# Substitutions in a minibinder against a glycosyl transferase family 28 protein

The target is a glycosyl transferase family 28 C-terminal domain-containing protein from Pseudomonadota.

Target sequence: MIFVAVGTQFPFDRMIEIIDQWAFERGVSDVVAQVGPSNFKSRAIKTYAYIDPLEFASFQRQAALLIGHAGMGTIIGALEMAKPLVIMPRLARFGEHRNDHQLATTQRFSNKPGIYVAKDKAEMFDLLDRRDELTGSGRDVSATATPQLLQALKDFIAKN

Starting binder sequence: SEREPTILMQFAKIMMNKLEDDRDENPGGDLNEIREKAKEQIKDQFKKDGLITPKIEKKLKKLKDKVLELMKAEWN

Co-folded model of the target and the binder:
């Protein structure tokens, strides 16, 4: 199954609509999406405005592929679960954020194992069509500070 | 046993995302104020779900400071 998350603060209907269209056109039925405060009406995917944290973690563990906005917590979640992640950045020109800070995040992670970037519909369709070829990152990826951030967070939670 | 660490980890990830969003949506704002707004919104929803006990609430205060520390290091 594919698990999609846009967070709880802002909708990301441009991404959700792209994924819903793909699932509809390809006849894919095992897509679950947290869509946040959105009025989007899906044709093919199952949507939730809110998912409690225990169910959210369960979806992440069940998923063969994660899809999300380009937020740091989203990236950390994929590393924690050792799942392949496709990210799409929110863009200022679509009114999704005030600036393009998520675009910069995609550039930082575009060459990292287990992280895949889709900037538009064509790129998302290409990655989703090849989803069985996408792999999660290994535990020993040291090319960024992100694995160390995840470990520091795990250690803090376990200790405190 | 797995319930509490899972709840805290999910909260930390939500807070990371909200800290990034609030920083950029409020460029002249106080990062501490932005973090408190994000934490409060999520805490209210978790309380409605019965996931925030007094023990977890105490840990969330410490977790907030740790998440900010880690995010500041990531941004530099």
């Amino acid at each position: 199954m594919i698990f999609v998350a846009v967070g709880t603060q802002f909708p990301f209907d441009r991404m959700i609509e792209i994924i819903d269209q793909w699932a509809f056109e390809r006849g894919v039925s095992d897509v679950v999406a947290q869509v946040g405060p959105s009025n989007f009406k899906s044709r093919a995917i199952k949507t939730y405005a809110y998912i409690d944290p225990l169910e959210f973690a369960s979806f992440q563990r069940q998923a063969a592929l994660l899809i999300g906005h380009a937020g740091m917590g989203t990236i950390i979640g994929a590393l924690e679960m050792a799942k392949p992640l496709v990210i799409m950045p929110r863009l200022a020109r679509f009114g999704e954020h005030r600036n393009d800070h998520q675009l910069a995040t995609t550039q930082r992670f575009s060459n990292k194992p287990g992280i895949y970037v889709a900037k538009d519909k064509a790129e998302m369709f290409d990655l989703l069509d090849r989803r069985d070829e996408l792999t999660g990152s290994g535990r020993d990826v040291s090319a960024t500070a992100t694995p160390q951030l995840l470990q520091a967070l795990k250690d803090f939670i376990a200790k405190n | 046993s797995e319930r509490e660490p899972t709840i805290l980890m999910q909260f930390a990830k939500i807070m990371m995302n909200k800290l990034e969003d609030d920083r950029d949506e409020n460029p002249g704002g106080d990062l501490n104020e932005i973090r408190e707004k994000a934490k409060e919104q999520i805490k209210d929803q978790f309380k409605k779900d019965g996931l925030i006990t007094p023990k977890i609430e105490k840990k969330l205060k410490k977790l907030k400071d740790k998440v900010l520390e880690l995010m500041k290091a990531e941004w530099n």

All structures and effects described here are computed predictions, not experimental measurements.

## 1. Position 25

The first substitution is E to D at position 25, in the binder's first helix, where glutamate rests against target H97 and R98. Predicted affinity is essentially unchanged, and the starting design stays. The shorter aspartate gives up that packing but hydrogen-bonds to R98 through its backbone, which may compensate.

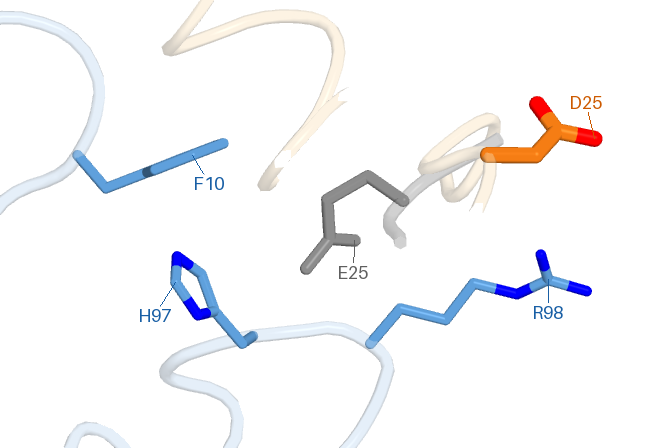
E to D at position 25 beside target F10, H97 and R98, with the old side chain gray, the new one orange and target residues blue. These views use one predicted model apiece and draw its polar contacts as dashes; the description keeps to bonds found in a majority of the models.

## 2. Position 20

Binder E20 touches target M72 and hydrogen-bonds to its backbone. With E to L at position 20, predicted affinity decreases, so glutamate is retained. Leucine lies against target G73 instead, and the binder shifts, rearranging contacts along its first helix. A likely cause is that a hydrocarbon side chain cannot replace the hydrogen bond.

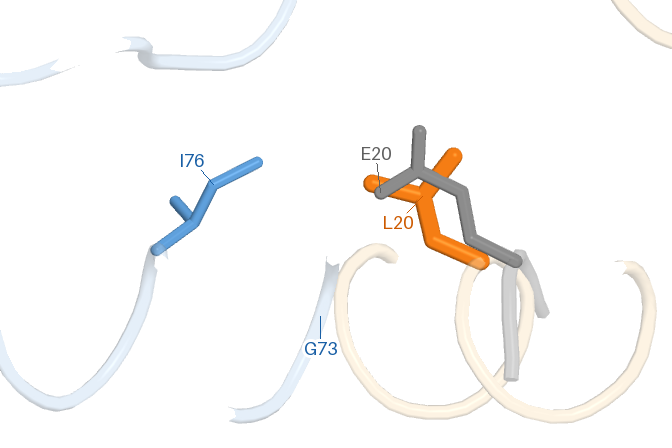
E to L at position 20 near target G73 and I76, with the old binder superimposed on the new pose.

## 3. Position 18

K to P at position 18 replaces a first-helix lysine that only grazes target T8 and Q9. Predicted affinity holds level, and the substitution is not adopted. Proline meets Q9, while binder N17 loses its hydrogen bonds to the target backbone. New packing elsewhere, including binder L31 against target R98, may offset this loss and proline's usual cost in a helix.

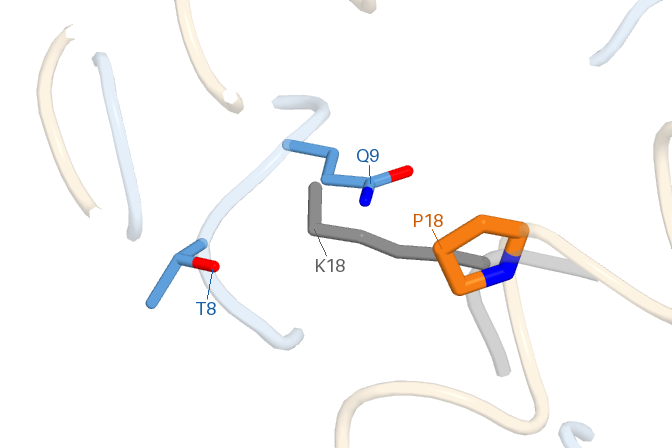
K to P at position 18, with target T8 and Q9.

## 4. Position 17

Binder N17 hydrogen-bonds to target H69 and T74 and to the backbone of M72 and G73. Substituting N to L at position 17 leaves predicted affinity about the same, and asparagine remains. Leucine loses these bonds but preserves the packing against target H69, G71 and G73, suggesting that filling this space can serve about as well as hydrogen bonding.

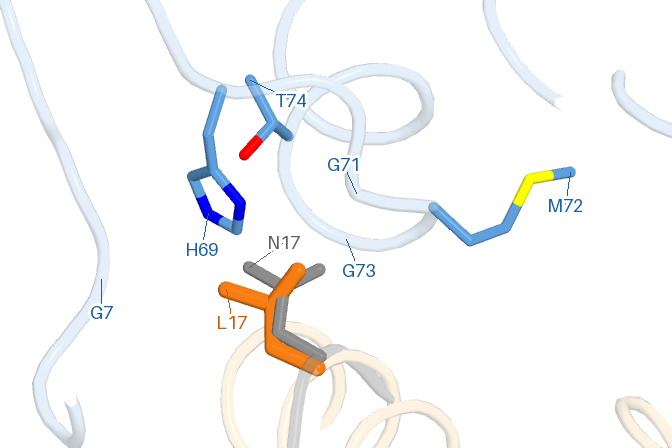
N to L at position 17 among target G7, H69, G71, M72, G73 and T74.

## 5. Positions 2 and 13

This step combines E to K at position 2 with K to Y at position 13. Binder E2, in a loop, has no stable target contact, while K13, in the first helix, touches target G73 and G77 and forms a salt bridge with E80. Predicted affinity increases, making this the best design so far.

K2 likewise finds no steady partner. Y13 gives up the salt bridge and covers target G73, I76 and G77, and binder E20 gains a hydrogen bond to target T105. An aromatic ring plausibly suits the flat surface that glycines leave on a helix, although neither substitution is tested alone.

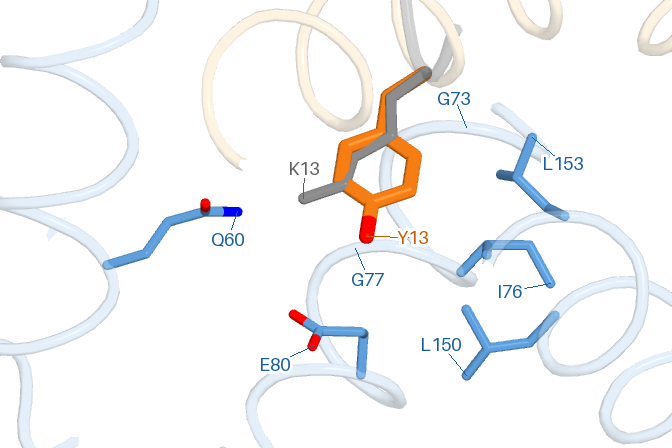
K to Y at position 13, with target residues including G73, I76, G77 and E80.

## 6. Positions 62 and 74

The third helix receives K to R at position 62 and E to D at position 74. Binder K62 lies against target F156, while E74 pairs with target R108 and touches L149. There is no appreciable change in predicted affinity, and neither substitution is kept. R62 only brushes target F156 and N160, whereas D74 preserves the salt bridge and the packing, so a shorter acid appears sufficient.

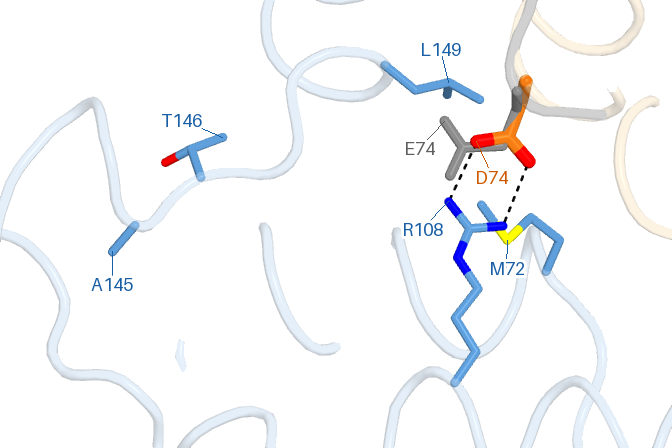
E to D at position 74, with target M72, R108, A145, T146 and L149.

## 7. Position 21

In the first helix, D21 hydrogen-bonds to target Q9, H97 and H101, contacts F10, and bonds to R98 through its backbone. D to P at position 21 decreases predicted affinity sharply and is discarded. The variant cannot be placed reliably on the target, so its contacts are unknown. Proline removes the carboxylate and may also distort the helix, and either effect could explain the loss.

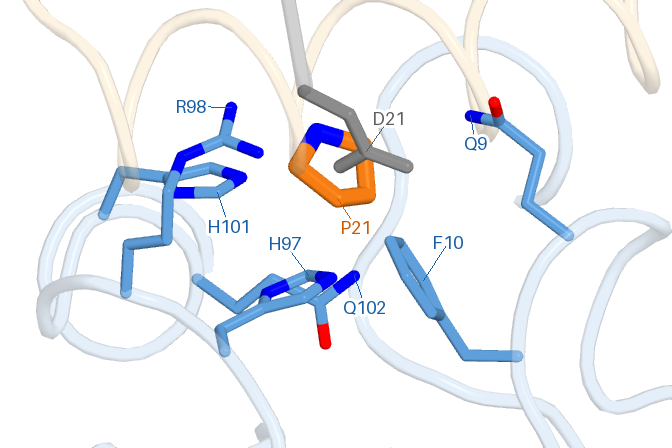
D to P at position 21, overlaid on the earlier pose beside target Q9, F10, H97, R98, H101 and Q102.

## 8. Position 44

D to N at position 44 neutralizes a second-helix residue with no persistent target contact. Predicted affinity barely moves, and aspartate stays. Asparagine does not engage the target either, so the charge here probably matters little.

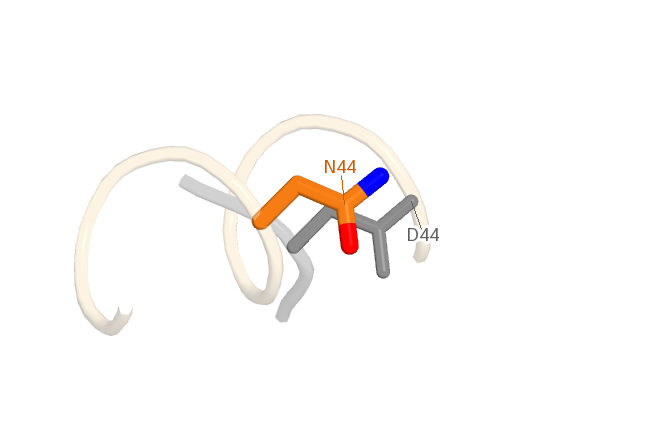
D to N at position 44, with no target residue near enough to draw.

## 9. Position 35

Binder R35, in the second helix, leans on target Q9 and F10 and sits near the similarly charged target R98. After R to K at position 35, predicted affinity increases, and lysine joins the best design so far. K35 makes no steady target contact, while binder D24 regains packing against target H101. Since lysine is also positive, the benefit may come from moving the charge away from R98 and easing repulsion.

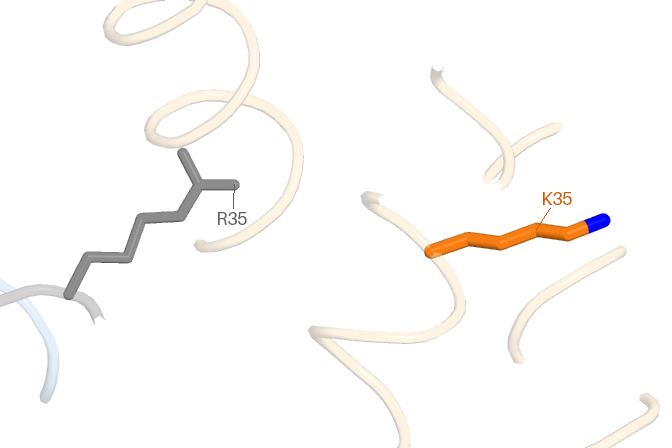
R to K at position 35, with the old binder superimposed on the new pose and no target residue close enough to show.

## 10. Position 44

D to N at position 44 is now tried in the design carrying K35, where the aspartate still has no lasting target contact. Again predicted affinity is unaffected, and the substitution is left out. Asparagine acquires no partner, consistent with a position outside the interface.

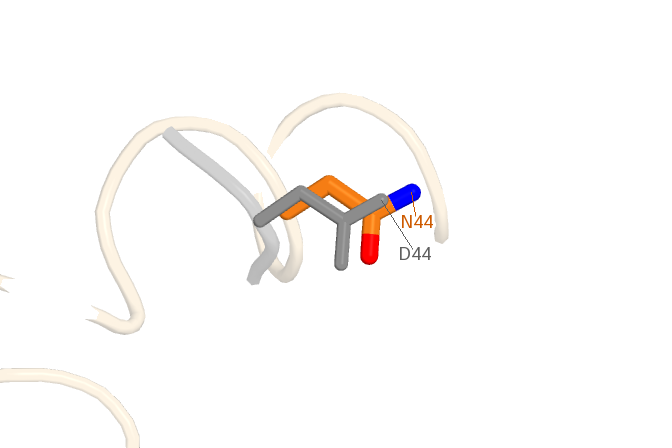
D to N at position 44, with no target residue within drawing distance.

## 11. Position 46

F to M at position 46 replaces a second-helix ring that sits against target Y50 and P53. The result is a decrease in predicted affinity, so phenylalanine is kept. Methionine maintains neither contact. Although hydrophobic, its flexible chain probably cannot match the broad, rigid face that phenylalanine offers to tyrosine and proline rings.

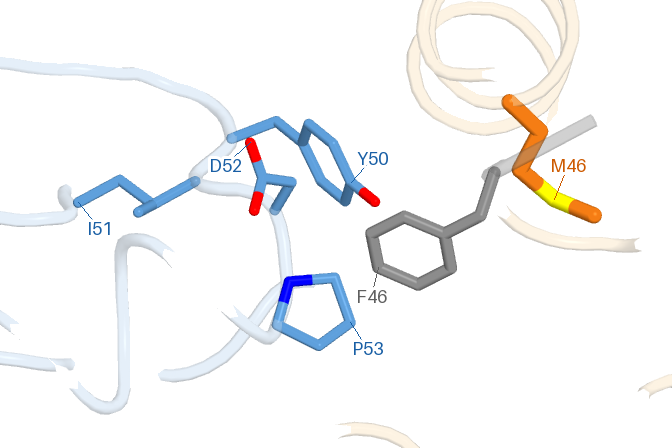
F to M at position 46, with target Y50, I51, D52 and P53.

## 12. Position 25

In the best design so far, E25 hydrogen-bonds to target R98 through its backbone. Reversing the charge with E to R at position 25 leaves predicted affinity much as it was, and glutamate stays. Arginine makes the same backbone bond, which may explain why both it and the earlier aspartate are tolerated.

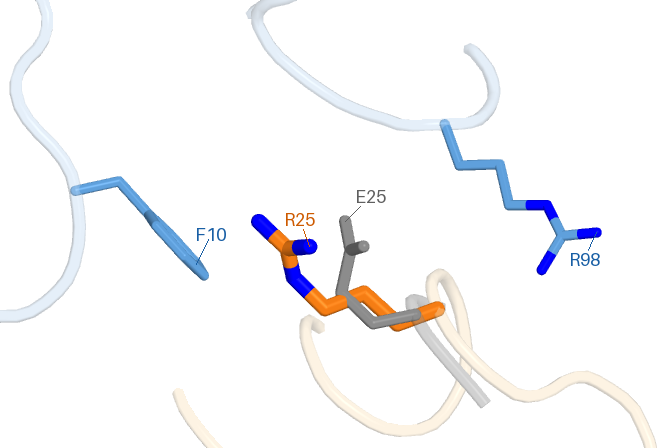
E to R at position 25, with target F10 and R98.

## 13. Position 34

I to M at position 34 alters a second-helix residue that has no stable contact with the target. Predicted affinity increases, and methionine is carried forward. M34 makes no steady contact either, but binder D49 and L51 gain packing against target D52 and L54 respectively, while binder F11 and E74 lose it against target P53 and M72. A subtle adjustment of the helices is possible, but the contacts do not clearly explain the gain.

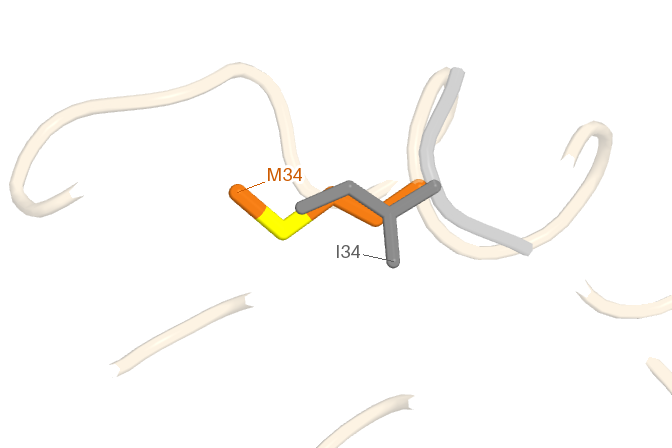
I to M at position 34, with no target residue close enough to appear.

## 14. Position 59

Binder K59, in the third helix, touches target N160. With K to Y at position 59, predicted affinity remains similar, so lysine is retained. Tyrosine spreads across target F156, I157 and N160 and hydrogen-bonds to the backbone of F156 and I157. Why these added contacts bring no benefit is unclear.

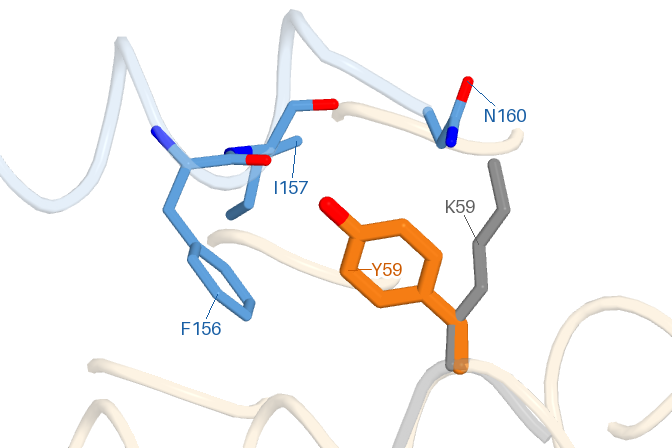
K to Y at position 59, with target F156, I157 and N160.

## 15. Position 20

Binder E20 now hydrogen-bonds to target T105 and the M72 backbone, and rests against H101. E to T at position 20 decreases predicted affinity and is rejected. Threonine holds none of these contacts. Taken with the leucine result, this suggests that the site needs both reach and a hydrogen-bond acceptor: threonine is polar but short, and leucine is nonpolar.

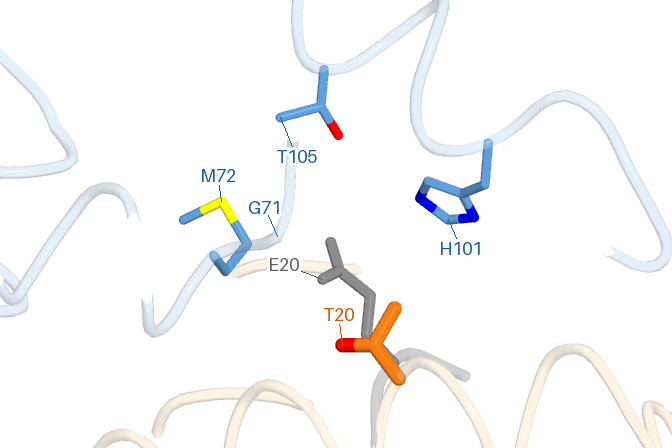
E to T at position 20, with target G71, M72, H101 and T105.

## 16. Positions 51 and 74

This step pairs L to T at position 51 with E to R at position 74. Binder L51, in a loop, contacts target P53 and L54, while E74 forms a salt bridge with target R108 and touches L149. Predicted affinity decreases greatly, and both substitutions are dropped.

No dependable model of the complex emerges. Arginine could repel R108, which would fit the earlier tolerance of aspartate, and threonine could weaken the hydrophobic packing. Their contributions cannot be separated.

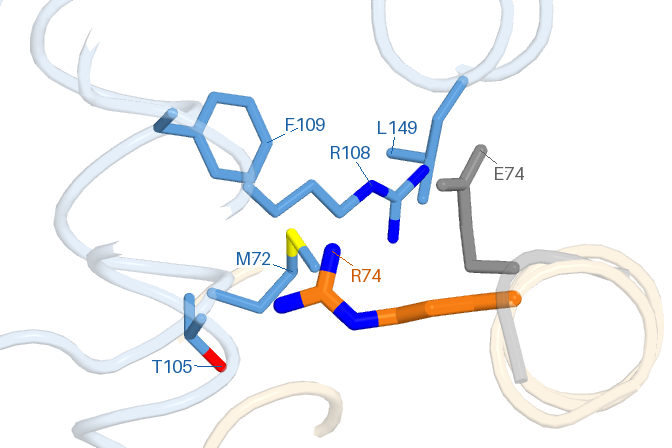
E to R at position 74, overlaid on the earlier pose beside target M72, T105, R108, F109 and L149.

## The resulting design and the target's preferences

The best design overall comes from step 13 and carries E to K at position 2, K to Y at position 13, I to M at position 34 and R to K at position 35. Its predicted affinity is far higher than that of the starting design.

Final binder sequence: SKREPTILMQFAYIMMNKLEDDRDENPGGDLNEMKEKAKEQIKDQFKKDGLITPKIEKKLKKLKDKVLELMKAEWN

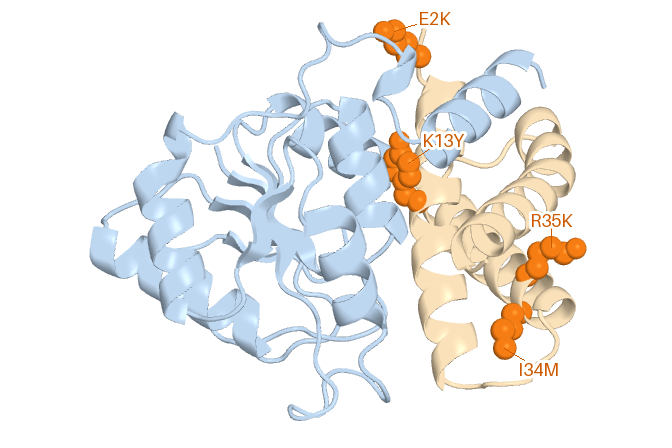
The final complex, with the target pale blue, the binder pale orange and side chains that differ from the start as orange spheres.

The predictions favor a first helix with a polar anchor. Position 20 is best served by a long acceptor, glutamate, reaching target T105 and the M72 backbone, and position 21 by aspartate facing target H97 and H101. Tyrosine at position 13, over target G73, I76 and G77, is favored in combination with K2. Position 17 tolerates leucine, and position 25 accepts either charge.

Around target P53, the models favor an aromatic residue at binder position 46 and retain leucine at 51. Binder L8, M9, A12, L63 and L70 cover the hydrophobic face of the target's last helix, although these positions are untested. Opposite target R108, an acid of either length appears suitable at position 74. Outside the direct interface, methionine at 34 and lysine at 35 are preferred.

The predictions argue against leucine or threonine at 20, proline at 21, methionine at 46, arginine at 35 near target R98, and threonine at 51 combined with arginine at 74.